Interviewer: The target is a flavin-nucleotide-binding protein from Microbacterium: MRARDCWALLQGGGVGRLALVAVDGAPDLYPVDFTVHDGCLYVRSGPGSKLAALAARPQVAFETDGLDDGCRWSVVVRGQAARLDRDDEIEASGILDLVSSSPTPKHDFVCITPNRLSGRRFRVFPATAPQGAEQITGSPRVR

The starting binder is: MSEEKFERYVEIFVKFYTEYLGLDRERAEKTARRNLRAMTDEERKFLVRAILKFMRRVEAENQ

In silico complex, binder last:
Amino acid sequence: MRARDCWALLQGGGVGRLALVAVDGAPDLYPVDFTVHDGCLYVRSGPGSKLAALAARPQVAFETDGLDDGCRWSVVVRGQAARLDRDDEIEASGILDLVSSSPTPKHDFVCITPNRLSGRRFRVFPATAPQGAEQITGSPRVR
Amino acid sequence: MSEEKFERYVEIFVKFYTEYLGLDRERAEKTARRNLRAMTDEERKFLVRAILKFMRRVEAENQ
């Protein structure tokens, strides 16, 4: 998929997965709320120790997926994460407007500046249907 | 970082945002400047190199 097609799929926001390197050097994966605004990916997650890990190693990956009319899609974003503390930027991002709003004191907020996008699309089949995956080629990715 | 180098980095971000993400130019420039100002020189270098690598790969595959 092209990078702009990947970015367009992210516009609705929702739930995704944030991948980072923990302070002990091991990989960690967190479910997060996300939205995109002005070319940045904004993340809301429950409180935890991920902010220390991001301060030490800000390079992250983010993934989300969806289902459109029998086709499942997945988008992976690589980027650089920074803690987001400013209430005006948090509000401007649209992250607080997601369906399940939570009090700001109960969440950590992160801004991800993207540098790489890739996406894939597959047809979802019932158990009795012929198998197959429809992969929609966009922007080039390293495999 | 020098002003000249900073402005070159802004140009690279604006190209990425407009041509590859589909943002309008005014929003792209505002975001690029805000994000770069919040970064260390090392972070800026890494991010710009990653963006350039991605854009070159996309261009090679579109030939």

Designer: All structures and binding effects here are computed, not measured.

Interviewer: What happens on changing the binder's leucine 21 to alanine?

Designer: Leu21, in the first helix, rests against the target's Trp7 and Leu117. The mutation is predicted to be strongly deleterious. No reliable binding arrangement emerges, perhaps because this design depends on that hydrophobic contact.

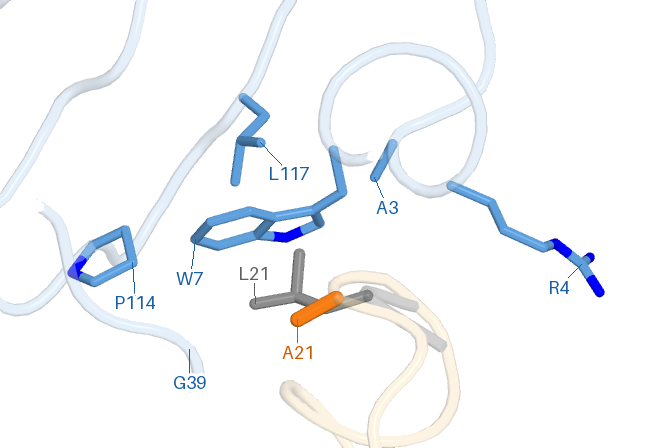
Leucine 21 to alanine near the target's Trp7 and Leu117, with the old side chain gray, the new one orange and target residues blue. Throughout, dashed lines are the polar contacts of just the one model drawn; the text goes by what most predictions agree on, which may be fewer bonds.

Interviewer: And arginine 57 to isoleucine?

Designer: Arg57, in the third helix, has no consistent partner on the target. The mutant is predicted to bind far worse, and its placement is uncertain. The contacts don't explain why.

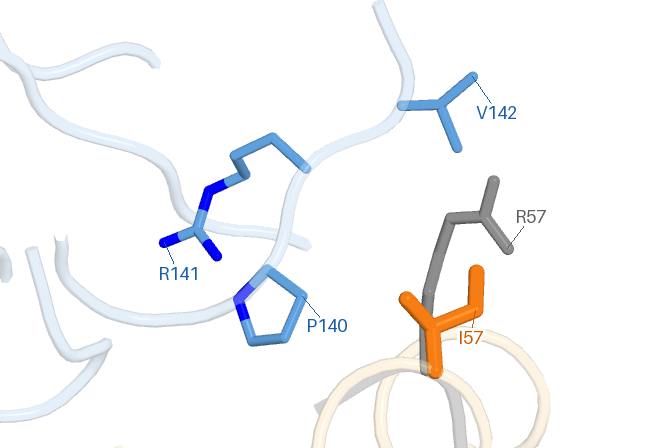
Arginine 57 to isoleucine, overlaid on the earlier design's pose, near the target's Pro140, Arg141 and Val142.

Interviewer: What about glutamate 43 to glutamine?

Designer: Glu43, also in the third helix, leans on the target's Gln80. The change is predicted to be beneficial, making this mutant the incumbent. Gln43 adds contact with the target's Pro58 and a backbone hydrogen bond with Gln80. A neutral amide probably settles there more easily than a charge.

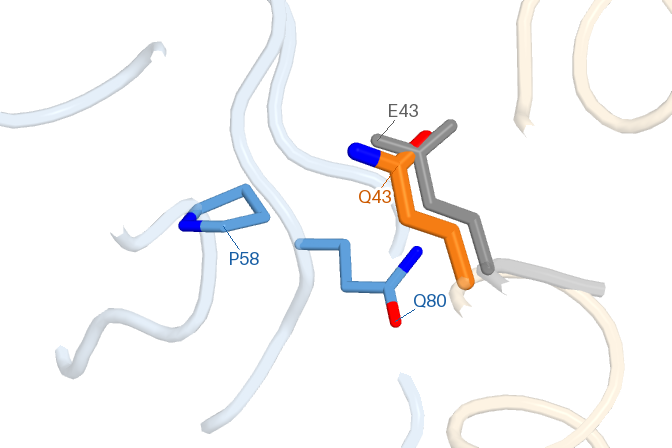
Glutamate 43 to glutamine, with the target's Pro58 and Gln80.

Interviewer: Take glutamate 19 to aspartate with arginine 34 to lysine.

Designer: Glu19 makes a backbone hydrogen bond with the target's Arg4, while Arg34, in the second helix, forms a salt bridge with its Glu89. The pair is predicted to be neutral, so the incumbent stays. Both interactions survive, as might be expected when charges are conserved.

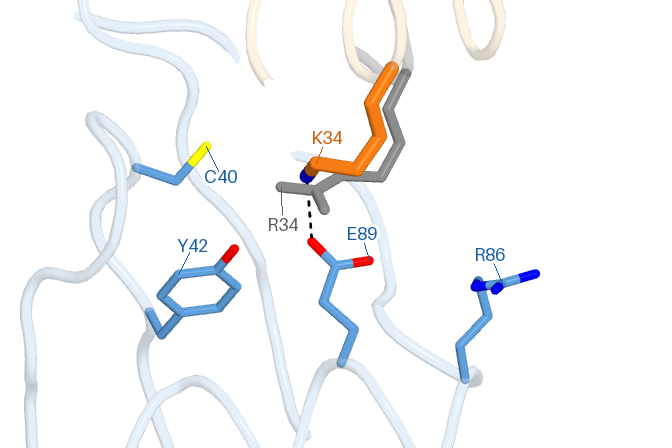
Arginine 34 to lysine, near the target's Tyr42 and Glu89.

Interviewer: How does alanine 38 to arginine fare?

Designer: The binder's Ala38, in the second helix, makes no lasting target contact. Arginine is predicted to stabilize the complex and is carried forward. It reaches the target's Cys111 and forms a salt bridge with Glu89, apparently supplying length and charge that alanine lacks.

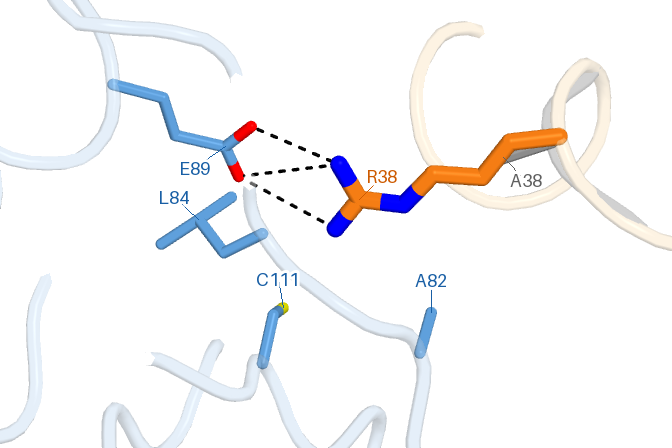
Alanine 38 to arginine, with the target's Glu89 and Cys111.

Interviewer: Suppose we combine arginine 27 to lysine and phenylalanine 54 to alanine.

Designer: Arg27, in the second helix, pairs with the target's Asp38. Phe54, in the third, lies against its Ala3, Arg116 and Leu117. Together the mutations are predicted to be very harmful. Lys27 keeps the salt bridge, but Ala54 only grazes the target's Asn115. The missing ring is the likelier cause, though this mutant cannot separate the two.

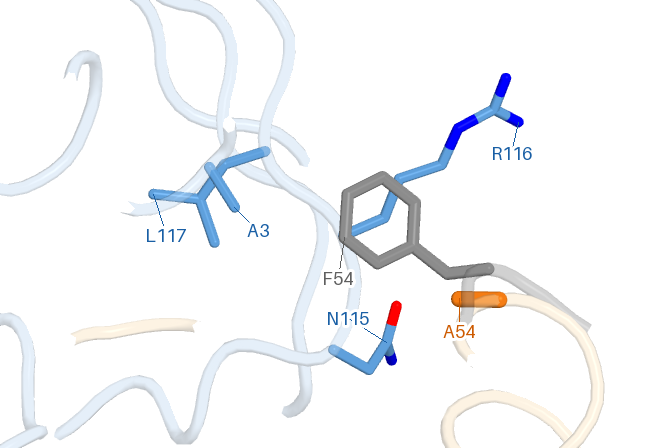
Phenylalanine 54 to alanine, with the target's Ala3, Asn115, Arg116 and Leu117.

Interviewer: What about phenylalanine 54 to leucine?

Designer: This replaces the same ring against the target's Ala3, Arg116 and Leu117. Binding is predicted to be much worse, with no dependable docking. Hydrophobicity alone seems insufficient, and the ring's size or flat shape may matter.

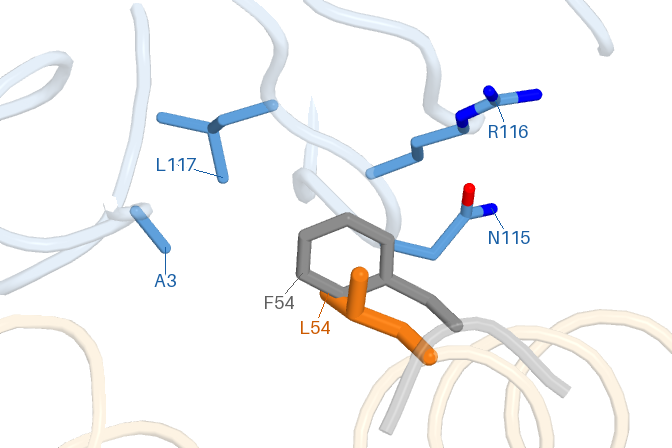
Leucine replacing phenylalanine 54, near the target's Ala3, Arg116 and Leu117.

Interviewer: And leucine 23 to methionine?

Designer: Leu23, in the loop after the first helix, touches the target's Asp38 and Gly39. Methionine is predicted to destabilize the complex. It keeps those contacts, and the binder's Thr31 now leans on Asp38, but the binder's Asn35 loses a hydrogen bond to the target's Thr113. The longer side chain may shift the fit.

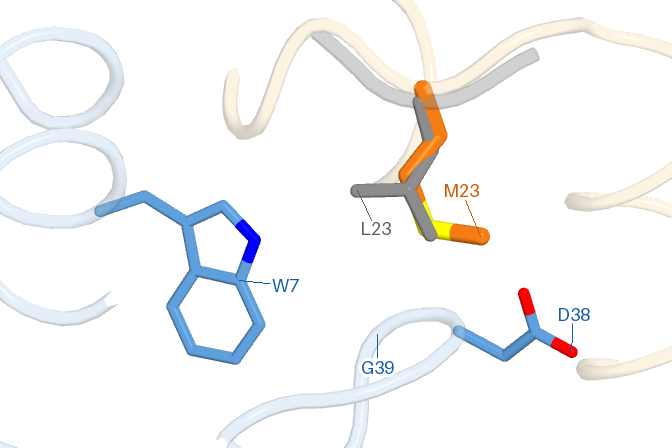
Leucine 23 to methionine, with the target's Trp7, Asp38 and Gly39.

Interviewer: Consider glutamate 19 to serine with arginine 34 to alanine.

Designer: Glu19 has its backbone bond with the target's Arg4, and Arg34 bonds to its Tyr42 and Glu89. This combination is predicted to be highly deleterious. Ser19 hardly meets Arg4 and Ala34 loses its partners, although the binder's Thr31 and Asn35 gain some packing. Since aspartate and lysine were tolerated, charge may matter at either position or both.

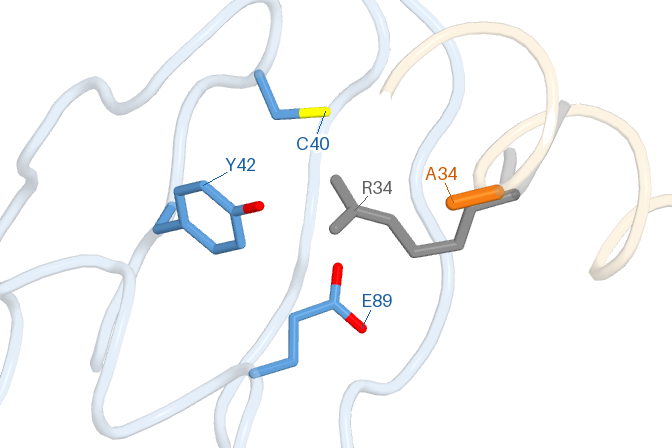
Arginine 34 to alanine, with the target's Cys40, Tyr42 and Glu89.

Interviewer: What of leucine 21 to alanine together with leucine 47 to threonine?

Designer: Leu21 contacts the target's Trp7 and Leu117, and Leu47, in the third helix, covers its Gln80, Thr113 and Asn115. The mutant is predicted to bind better and becomes the incumbent. Ala21 still touches Trp7, while Thr47 just brushes Gln80 and Asn115. The binder's Tyr20 loses a backbone bond to the target's Arg4, but its Asn35 gains contact with Thr113, and its Met39 and Gln43 engage Gln80 more closely. A smaller residue at 47 may let these neighbors settle in. Neither mutation can take sole credit, and the contrast with Ala21 in the starting design suggests that context matters.

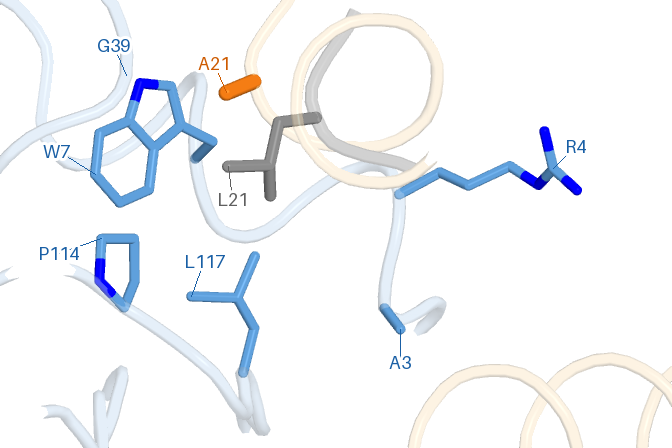
Leucine 21 to alanine, near the target's Arg4, Trp7 and Leu117.

Interviewer: How about phenylalanine 54 to alanine by itself?

Designer: Phe54 still sits on the target's Ala3, Arg116 and Leu117. Its removal is predicted to destabilize the complex severely. Ala54 scarcely reaches the target's Asn115, and the binder's Gln43 loses its hydrogen bond to Gln80. Losing the ring could therefore account for the earlier result with Lys27.

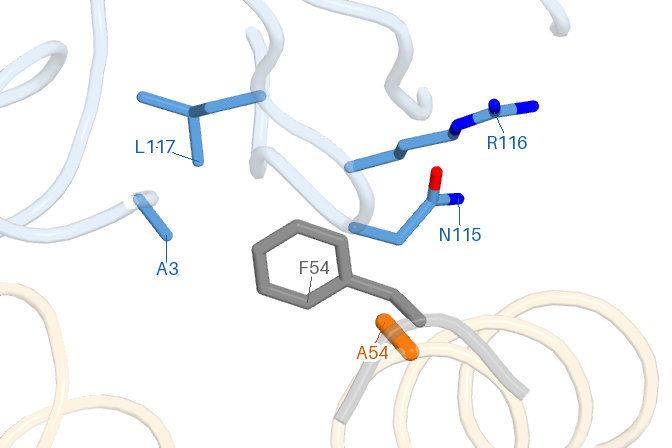
Alanine replacing phenylalanine 54, beside the target's Ala3, Asn115, Arg116 and Leu117.

Interviewer: And phenylalanine 46 to asparagine?

Designer: Phe46, in the third helix, rests on the target's Gln59. Asparagine is predicted to be very harmful. It makes only glancing contact, and the bond from the binder's Gln43 to Gln80 disappears again. Even a polar residue offers surface to pack against, which a broad ring probably covers better.

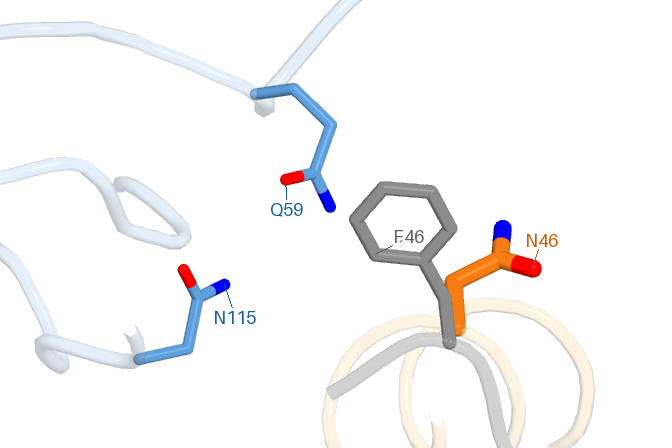
Phenylalanine 46 to asparagine, with the target's Gln59 and Asn115.

Interviewer: What does arginine 27 to glutamate do?

Designer: Arg27 forms the salt bridge with the target's Asp38. Reversing its charge is predicted to be strongly deleterious, and no trustworthy complex emerges. Repulsion between the acids is a plausible cause, consistent with lysine preserving the bridge.

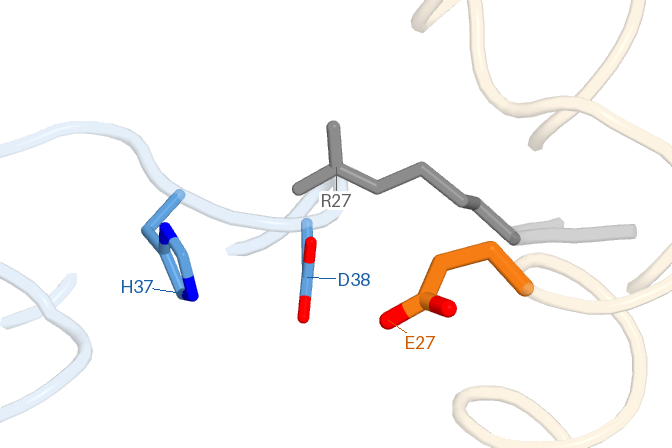
Arginine 27 to glutamate, near the target's His37 and Asp38.

Interviewer: And leucine 23 to phenylalanine?

Designer: Leu23 now touches just the target's Asp38. The mutant is predicted to bind worse. Phe23 also reaches the target's Gly39, but the binder's Arg34 trades the target's Tyr42 for Asp38, Thr31 loses its bond to the Asp38 backbone, and Ala21 leaves Trp7. Like methionine, the ring seems to disturb surrounding interactions.

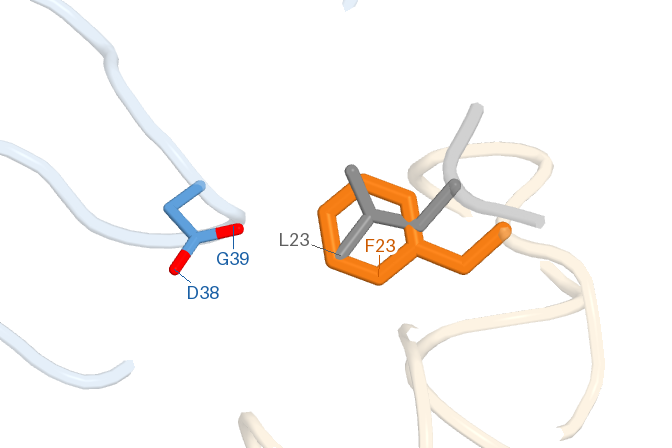
Leucine 23 to phenylalanine, with the target's Asp38 and Gly39.

Interviewer: Take tyrosine 17 to phenylalanine with tyrosine 20 to valine.

Designer: Both are in the first helix, Tyr17 against the target's Gly39 and Tyr20 against its Ala3 and Arg4. The pair is predicted to be helpful, giving a new incumbent. Phe17 extends its contact to the target's Cys40, while Val20 keeps only Ala3. Shedding a hydroxyl and some bulk may seat the helix better, but the individual contributions are unknown.

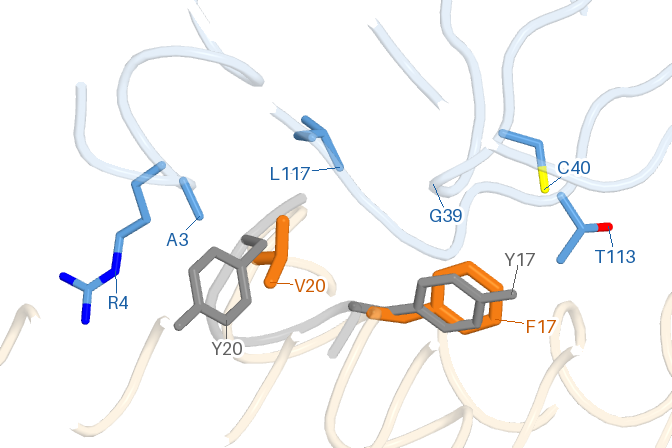
Tyrosine 17 to phenylalanine and tyrosine 20 to valine, with the target's Ala3, Arg4, Gly39 and Cys40.

Interviewer: What about alanine 21 to leucine with arginine 57 to asparagine?

Designer: Ala21 touches the target's Trp7, and Arg57 lies near its similarly charged Arg116. The change is predicted to be neutral, and the incumbent stands. Leu21 adds the target's Gly39 and Leu117, and Asn57 has no regular partner. The binder's Val20 swaps Ala3 for a backbone bond with Arg4, Phe17 loses Cys40, and Leu23 and Arg27 gain some packing. Gains and losses may cancel.

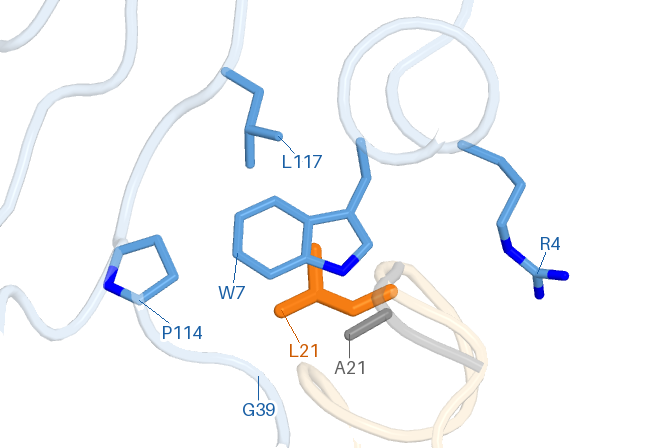
Alanine 21 to leucine, with the target's Trp7, Gly39 and Leu117.

Interviewer: Which design comes out best?

Designer: The one carrying Phe17, Val20, Ala21, Arg38, Gln43 and Thr47. It is predicted to bind far better than the start, with a confidently modelled interface: MSEEKFERYVEIFVKFFTEVAGLDRERAEKTARRNLRRMTDEQRKFTVRAILKFMRRVEAENQ

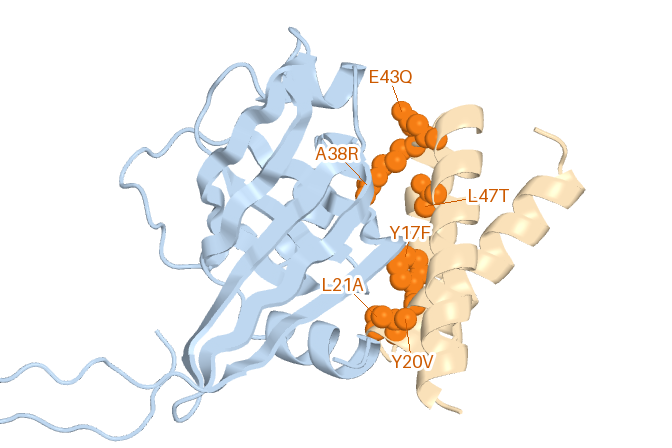
The final complex, with the target pale blue, the binder pale orange and side chains differing from the start as orange spheres.

Interviewer: What does this target want from a binder?

Designer: The predictions favor aromatic rings at binder position 54, against the target's Ala3, Arg116 and Leu117, and at 46, against Gln59. They favor positive charge at 27, facing the target's Asp38, and at 34 and 38, facing Glu89, with glutamine at 43 beside Gln80. Leucine suits 23. Phe17 with Val20, and Ala21 with Thr47, are supported only as pairs, and the best size at 21 depends on context.

They argue against shrinking the rings at 46 or 54, an acid at 27, methionine or phenylalanine at 23, and removing the charges at 19 and 34 together. Isoleucine at 57 is also disfavored, for reasons the contacts leave open.